Biochemist: The target is a dihydropyrimidine dehydrogenase [NADP(+)]-like protein from Euteleostomi, possibly just one domain: MGIPQIRNPELPPANEMPEIYHAPIALIGCGPASISCGSFLARLGYDNITIFEKQMWIGGLSTAEIPQFRLPYEVVKFEIDLMKDLGVKVICEKGLGVDGMTLTSLKEEGFKAVFIGI

The starting design is a 68-residue minibinder: GPEAAALLELDGVTIRLENRDGYTYVEVGPAGSPPRYRRRMPASRHSFSDEVMADAFEQAEKVRARQQ

Folding the sequences together gives this model.
């Protein structure tokens, strides 16, 4: 709750971090699991994180039934905005099975880690 | 099924998280091998708490250290 919403200030500047912290990391789906993981990774110093979300909706809420939300929309949007302030990128209308995206294609593009949240 | 699940493979280590039955089940081990660390911690419904993530990454560092 009172945990800082910023990159750990005790870390070295980004250009002095080990190369692994710049490795492309893909998070599939923009739901609470990906948001929590992405925010944590960004605070730990990973600075090349991309979330791919199949729908136009943010936060991973079901788009099959647009008025249904598992979480208050304002709370989820606030968390996503904080995550983006940490440098995490979100690309909508992309995801596994969209435009030929697979785990294999992501590895071929150079992603070193793929997180798949439900 | 689980309320949340995640599988990360980063820097030669696999981290697996699963929220079910009021807990997050944490498994960590060398990529491609059975996990060497298992724990369960109270769940934050559909997300993973900072405590869970910190524990998982701390154990990942220990796994990496033993492989070197």
């Amino acid at each position: 709750m009172g945990i800082p919403q910023i990159r750990n200030p005790e870390l070295p500047p980004a250009n002095e971090m080990p190369e692994i912290y710049h490795a492309p990391i893909a998070l599939i789906g923009c739901g609470p699991a990906s948001i929590s993981c992405g925010s944590f990774l960004a605070r730990l110093g990973y600075d090349n994180i991309t979330i791919f979300e199949k729908q136009m909706w943010i936060g991973g809420l079901s788009t099959a039934e647009i008025p249904q939300f598992r979480l208050p929309y304002e709370v989820v949007k606030f968390e996503i905005d904080l995550m983006k302030d940490l440098g995490v990128k979100v690309i909508c209308e992309k995801g596994l099975g969209v435009d030929g995206m697979t785990l294999t294609s992501l590895k071929e593009e150079g992603f070193k880690a793929v997180f798949i949240g439900i | 099924g689980p309320e949340a699940a995640a599988l990360l493979e980063l820097d030669g280590v696999t981290i697996r998280l699963e929220n079910r039955d009021g807990y997050t089940y944490v498994e960590v081990g060398p990529a491609g091998s059975p996990p060497r660390y298992r724990r369960r911690m109270p769940a934050s419904r559909h997300s993973f708490s900072d405590e869970v993530m910190a524990d998982a990454f701390e154990q990942a560092e220990k796994v990496r250290a033993r492989q070197q």

How does it sit?

Structural biologist: Every structure and outcome here is computed, not measured. The binder's first strand runs alongside target A113 to I118. Its loop from H46 to F48 meets target P32, A33 and S36. Its helix sets M53, A54 and F57 against target F40, while binder D50 forms a salt bridge with target R43.

Biochemist: Call the best design so far the incumbent. My claim for the first step: S47P improves predicted binding. Agree?

Structural biologist: Disagree; it's about equal, so the start stays. Proline keeps this loop position against target P32 and adds a backbone hydrogen bond to target S36, but binder F48 loses its own, perhaps making an even trade.

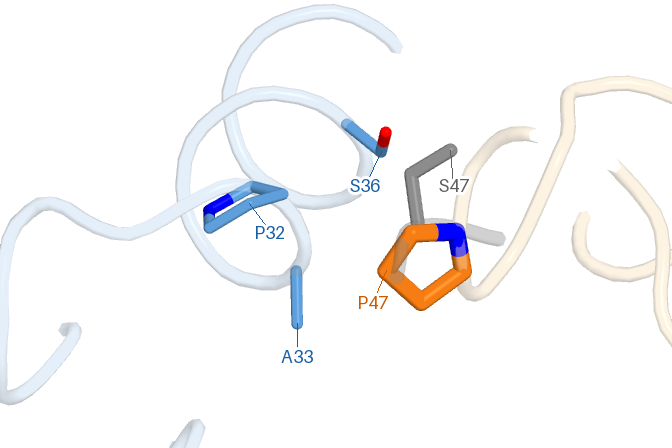
S47P beside target P32, A33 and S36, with the old side chain gray, the new one orange and target residues blue. Throughout, dashed lines are the polar contacts of just the one model drawn; the text goes by what most predictions agree on, which may be fewer bonds.

Biochemist: True or false: M53F would favor binding.

Structural biologist: False; predicted binding is unaffected. On the helix, the ring keeps methionine's contacts with target C37 and F40 and adds S36, which isn't enough to displace the incumbent.

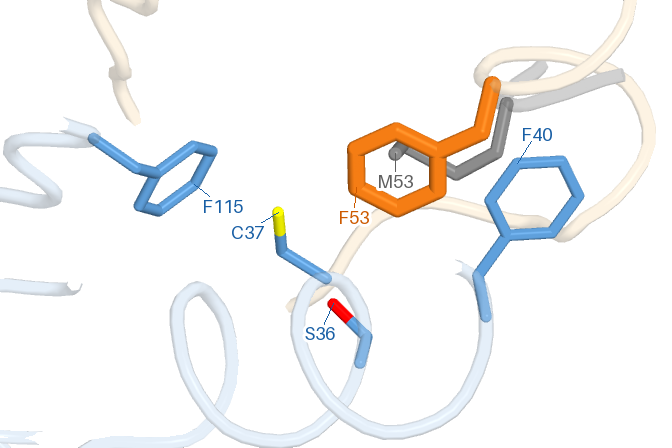
M53F with target S36, C37, F40 and F115.

Biochemist: Does E9Q bind more tightly than the incumbent?

Structural biologist: No, predicted binding is essentially unchanged. Charged or neutral, this strand residue only grazes target K112, A113 and V114.

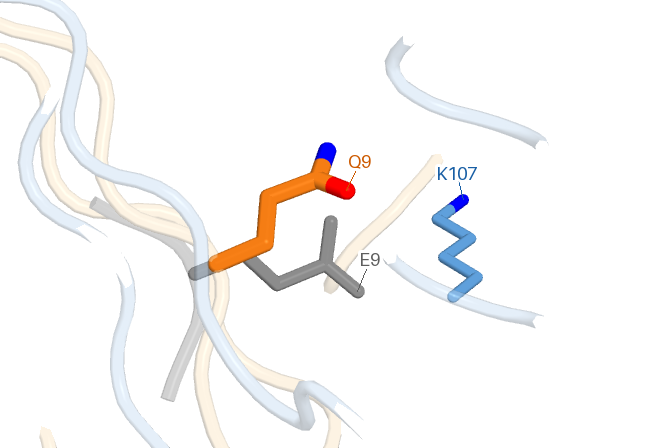
E9Q with target K107.

Biochemist: Is it correct that F48V outperforms the incumbent?

Structural biologist: Incorrect; it is predicted to underperform. The loop phenylalanine rests against target A33 and F115, and with valine the binder can't be placed reliably. The smaller side chain may leave that hydrophobic spot underfilled.

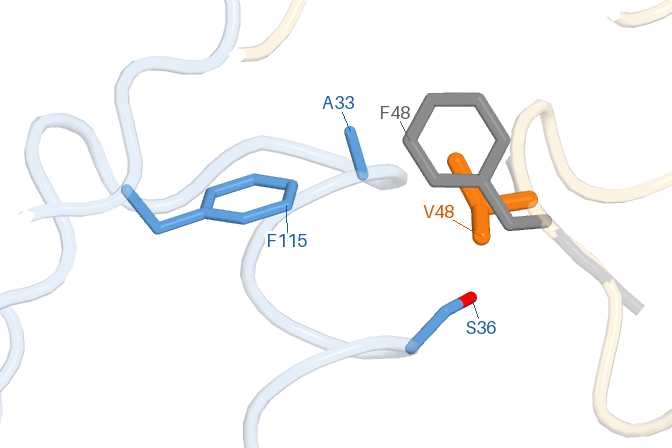
F48V with target A33, S36 and F115.

Biochemist: Claim: L7I+E9L+S47P+M53F is a better binder. Agree?

Structural biologist: Agree, it is predicted to bind better and becomes the incumbent. Binder I7 and L9 gain backbone hydrogen bonds to target I116 and V114, as in a β-sheet, and their side chains meet target I118 and L103, respectively. Binder P47 touches target P32 and S36, F53 now reaches target F115, and F48 loses its bond to target S36. Closer strand pairing plausibly helps, but no single mutation can take the credit.

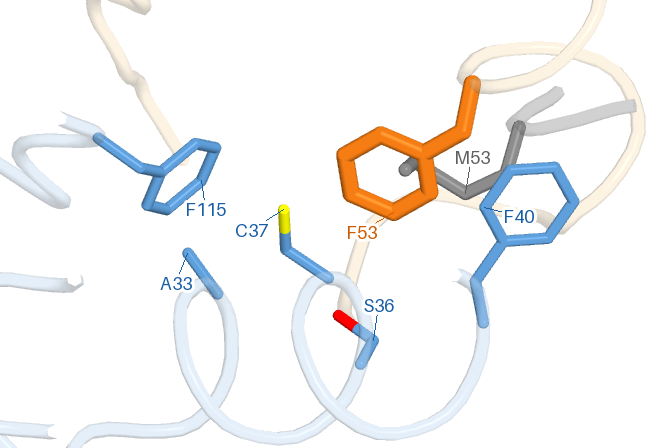
M53F with target A33, S36, C37, F40 and F115.

Biochemist: True or false: D50W would favor binding.

Structural biologist: False; the prediction is weaker binding. Tryptophan stays against target F40, hydrogen-bonds to the backbone of target G2 and touches target I3 and P4. That apparently can't replace the helix's lost salt bridge to target R43.

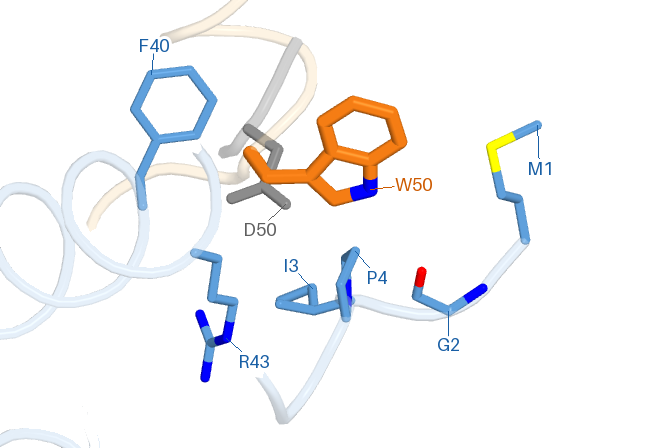
D50W with target M1, G2, I3, P4, F40 and R43.

Biochemist: Does P2Q bind more tightly?

Structural biologist: No; predicted binding is weaker. Neither residue holds a lasting target contact from this terminal loop. Binder P47 shifts from target S36 to A33, but the contacts don't explain the loss.

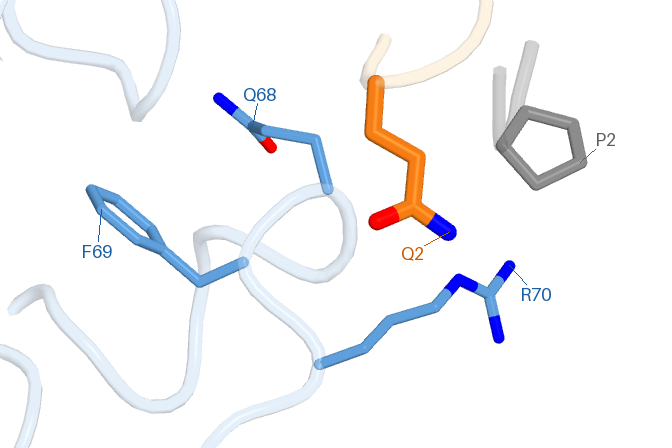
P2Q with target Q68, F69 and R70, the old binder laid onto the new pose.

Biochemist: Is it correct that H46R outperforms the incumbent?

Structural biologist: Correct in the predictions, and it is carried forward. The loop histidine had no consistent partner in the incumbent, whereas the longer, positively charged arginine forms a salt bridge with target E79. Binder P47 also trades packing against target S36 for backbone hydrogen bonds to target A33 and S36. Both changes may anchor the loop.

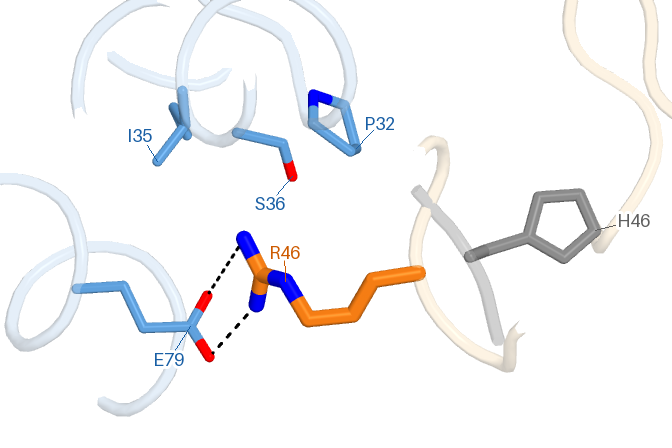
H46R with target P32, I35, S36 and E79.

Biochemist: Claim: F53L is a better binder. Agree?

Structural biologist: Disagree; it is expected to bind worse. Leucine keeps target S36 and F40 but loses C37 and F115. It seems too small to span the target's helix and strand as the ring does.

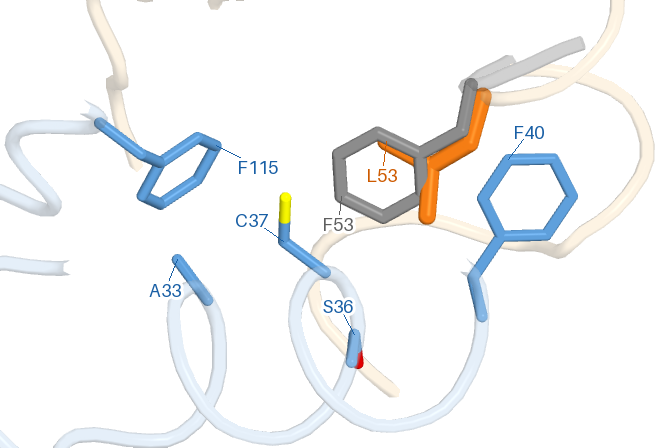
F53L with target A33, S36, C37, F40 and F115.

Biochemist: True or false: L10M would favor binding.

Structural biologist: True, as modelled, so the incumbent takes M10. Both side chains merely brush target K112 and A113 from the first strand, leaving the gain unexplained.

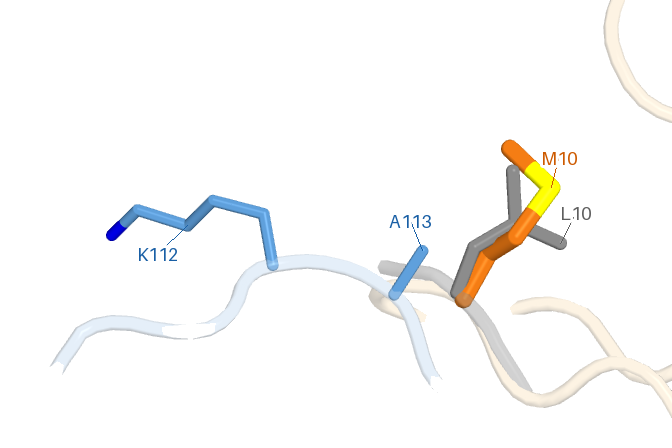
L10M with target K112 and A113.

Biochemist: Does L8D bind more tightly?

Structural biologist: No, computed binding is essentially unchanged, and L8 stays. Aspartate gives up leucine's contact with target F115 but makes a backbone hydrogen bond to target V114. Binder A4 and A6 now pair with target I118 and I116, and A5 moves onto target F115. The strand appears to slide by one residue, which may absorb the change.

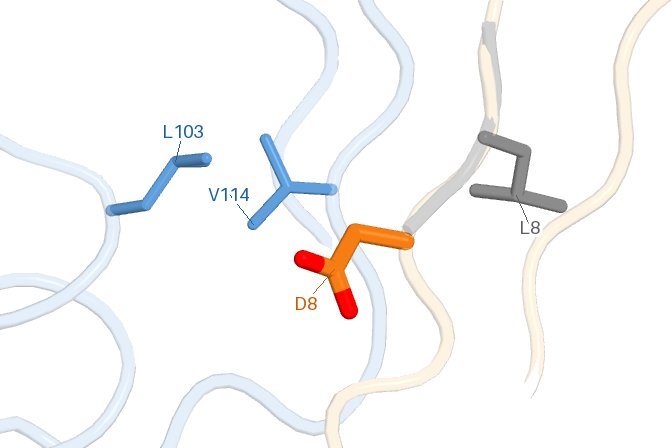
L8D with target L103 and V114, the old binder laid onto the new pose.

Biochemist: Is it correct that D50L outperforms the incumbent?

Structural biologist: Incorrect; it is predicted to do far worse. Leucine still touches target F40 but cannot pair with target R43. Both replacements here remove that salt bridge and both lose, suggesting that the charge matters. Tryptophan's extra contacts may have softened its loss.

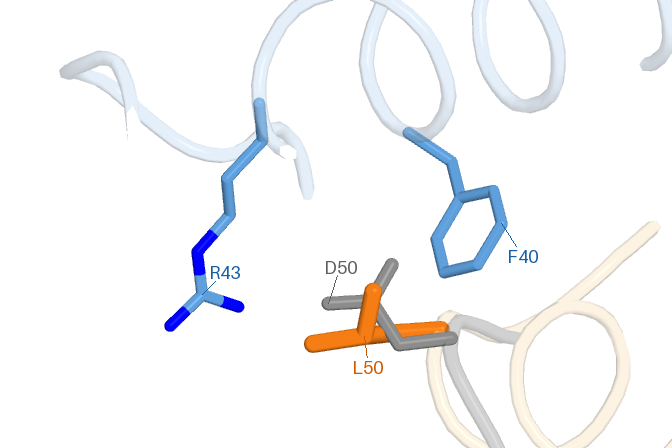
D50L with target F40 and R43.

Biochemist: Claim: P47W is a better binder. Agree?

Structural biologist: Disagree; modelled binding is worse. Tryptophan still meets target P32, but the backbone hydrogen bonds to target A33 and S36 disappear. Its bulk may hold the loop away, whereas serine and proline are both compact.

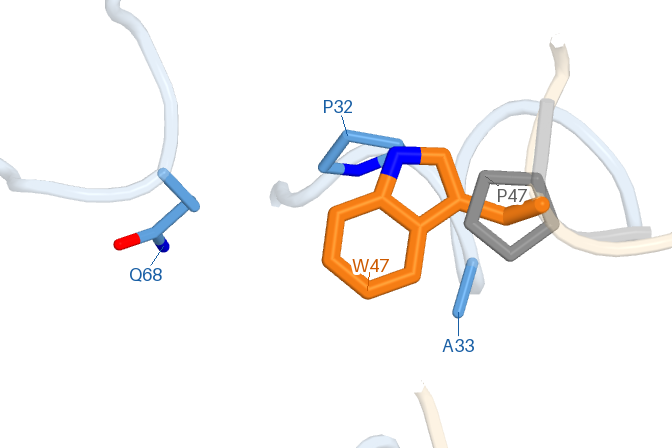
P47W with target P32, A33 and Q68.

Biochemist: True or false: L17F would favor binding.

Structural biologist: True by prediction, and it joins the incumbent. Leucine on the second strand made no sustained target contact. The larger ring reaches target F115, probably helping to bury that aromatic side chain along with binder A6, L8 and F53.

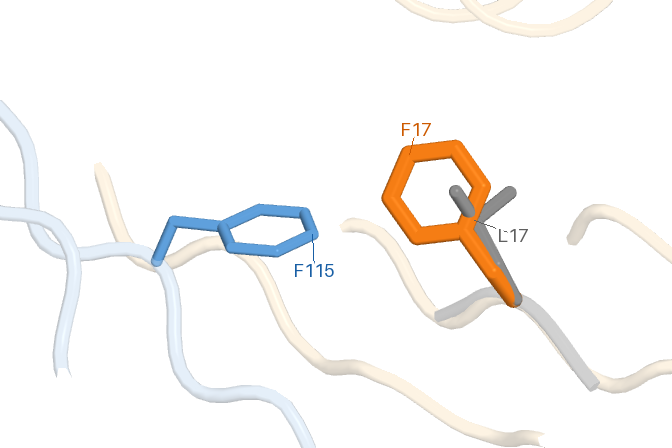
L17F with target F115.

Biochemist: Does A5S bind more tightly?

Structural biologist: No, predicted binding is about the same. Serine loses alanine's packing against target I118 but keeps the strand's backbone hydrogen bond to it.

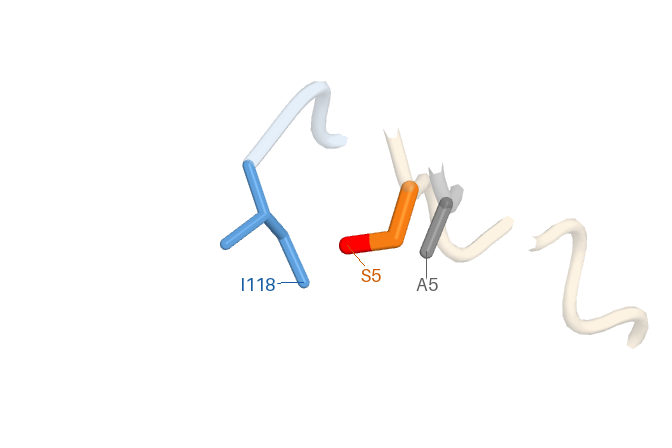
A5S with target I118.

Biochemist: Is it correct that A5K outperforms the incumbent?

Structural biologist: Incorrect; predicted performance is on par, so A5 stays. Lysine keeps both the bond and the packing with target I118. With such different side chains tolerated, the backbone seems to do the work.

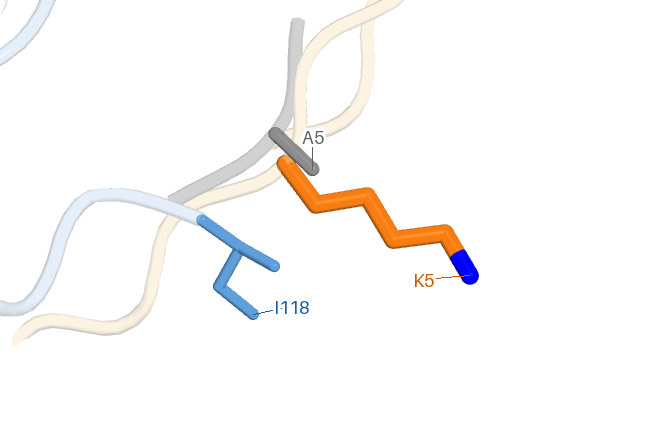
A5K with target I118.

Biochemist: Claim: F48D is a better binder. Agree?

Structural biologist: Disagree; it is predicted to bind far worse. The ring lay against target A33, and with aspartate no dependable placement emerges. As with valine, hydrophobic bulk is lost, and burying a charge would probably add to the cost.

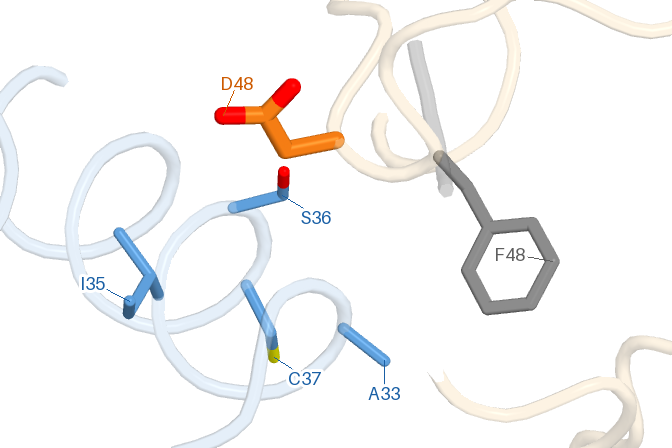
F48D with target A33, I35, S36 and C37, the variant laid onto the earlier design's pose.

Biochemist: True or false: A5G+M10R+R46M+A54S would favor binding.

Structural biologist: False; predicted binding is far weaker, and the pose shifts. Binder G5 and I7 lose their backbone bonds to target I118 and I116, which binder A4 and A6 take over. R10 trades methionine's contact with target A113 for packing and a backbone bond with target K112. M46 forfeits the salt bridge to target E79, while S54 stays against target F40. The lost bridge is a plausible contributor, but the mutations' effects can't be separated.

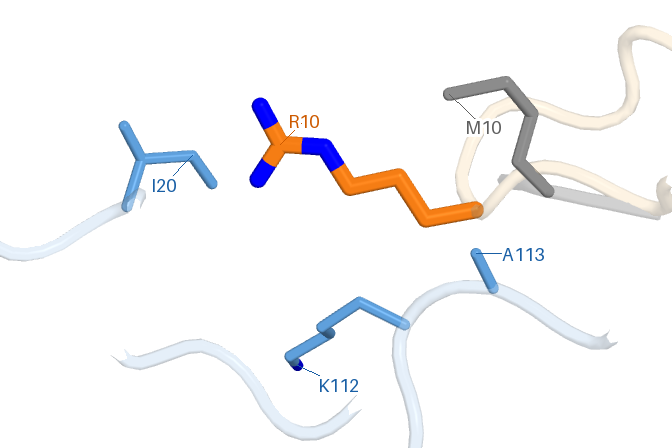
M10R with target I20, K112 and A113.

Biochemist: Does F53M bind more tightly?

Structural biologist: No; computed binding is weaker. Methionine keeps target C37 and F40 but loses S36 and F115, although binder F48 regains its bond to target S36. These two residues tied in the starting design, where the ring didn't reach target F115, so its advantage may depend on that contact.

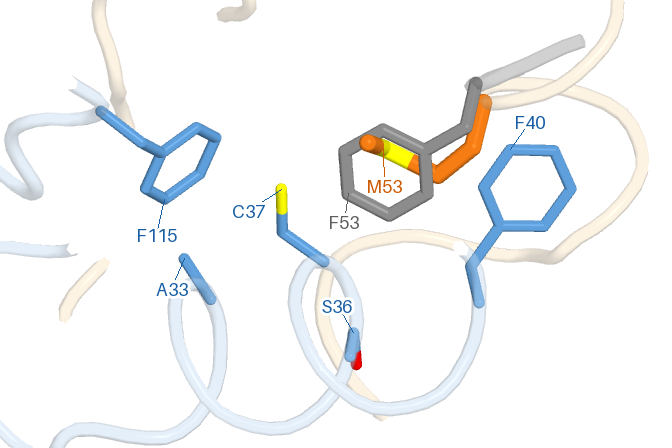
F53M with target A33, S36, C37, F40 and F115.

Biochemist: Which design is best overall?

Structural biologist: The one carrying L7I+E9L+L10M+L17F+H46R+S47P+M53F, with a confidently modelled interface and far better predicted binding than the start: GPEAAAILLMDGVTIRFENRDGYTYVEVGPAGSPPRYRRRMPASRRPFSDEVFADAFEQAEKVRARQQ

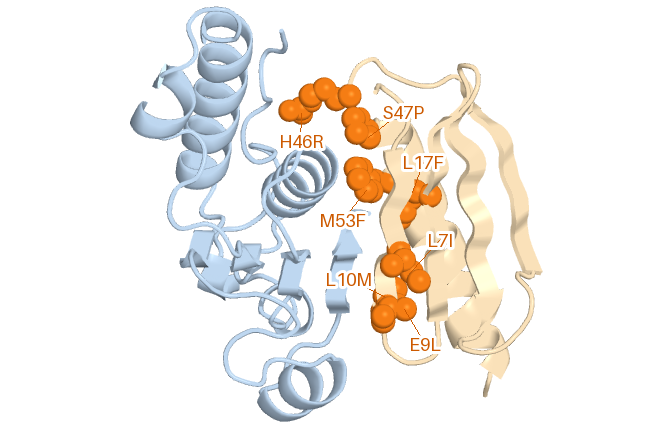
The final complex, target pale blue and binder pale orange, with side chains that differ from the start as orange spheres.

Biochemist: So what does this target want from a binder?

Structural biologist: The predictions favor a strand that pairs with the backbone of target V114, I116 and I118, here through binder L9, I7 and A5. Binder position 5 tolerates serine or lysine, and methionine is preferred to leucine at 10, for unclear reasons.

They also favor phenylalanines at binder 17 and 53 against target F115, and at 48 against target A33. Binder A54 and F57 cover target F40, though neither was varied alone. Around that hydrophobic core, they favor complementary charges: binder D50 for target R43 and binder R46 for target E79, with a compact residue at binder 47.

They argue against smaller or charged replacements for binder F48, shrinking F53 once it reaches target F115, putting tryptophan at 47, replacing P2 with glutamine, and trading the charge of D50 for hydrophobic bulk.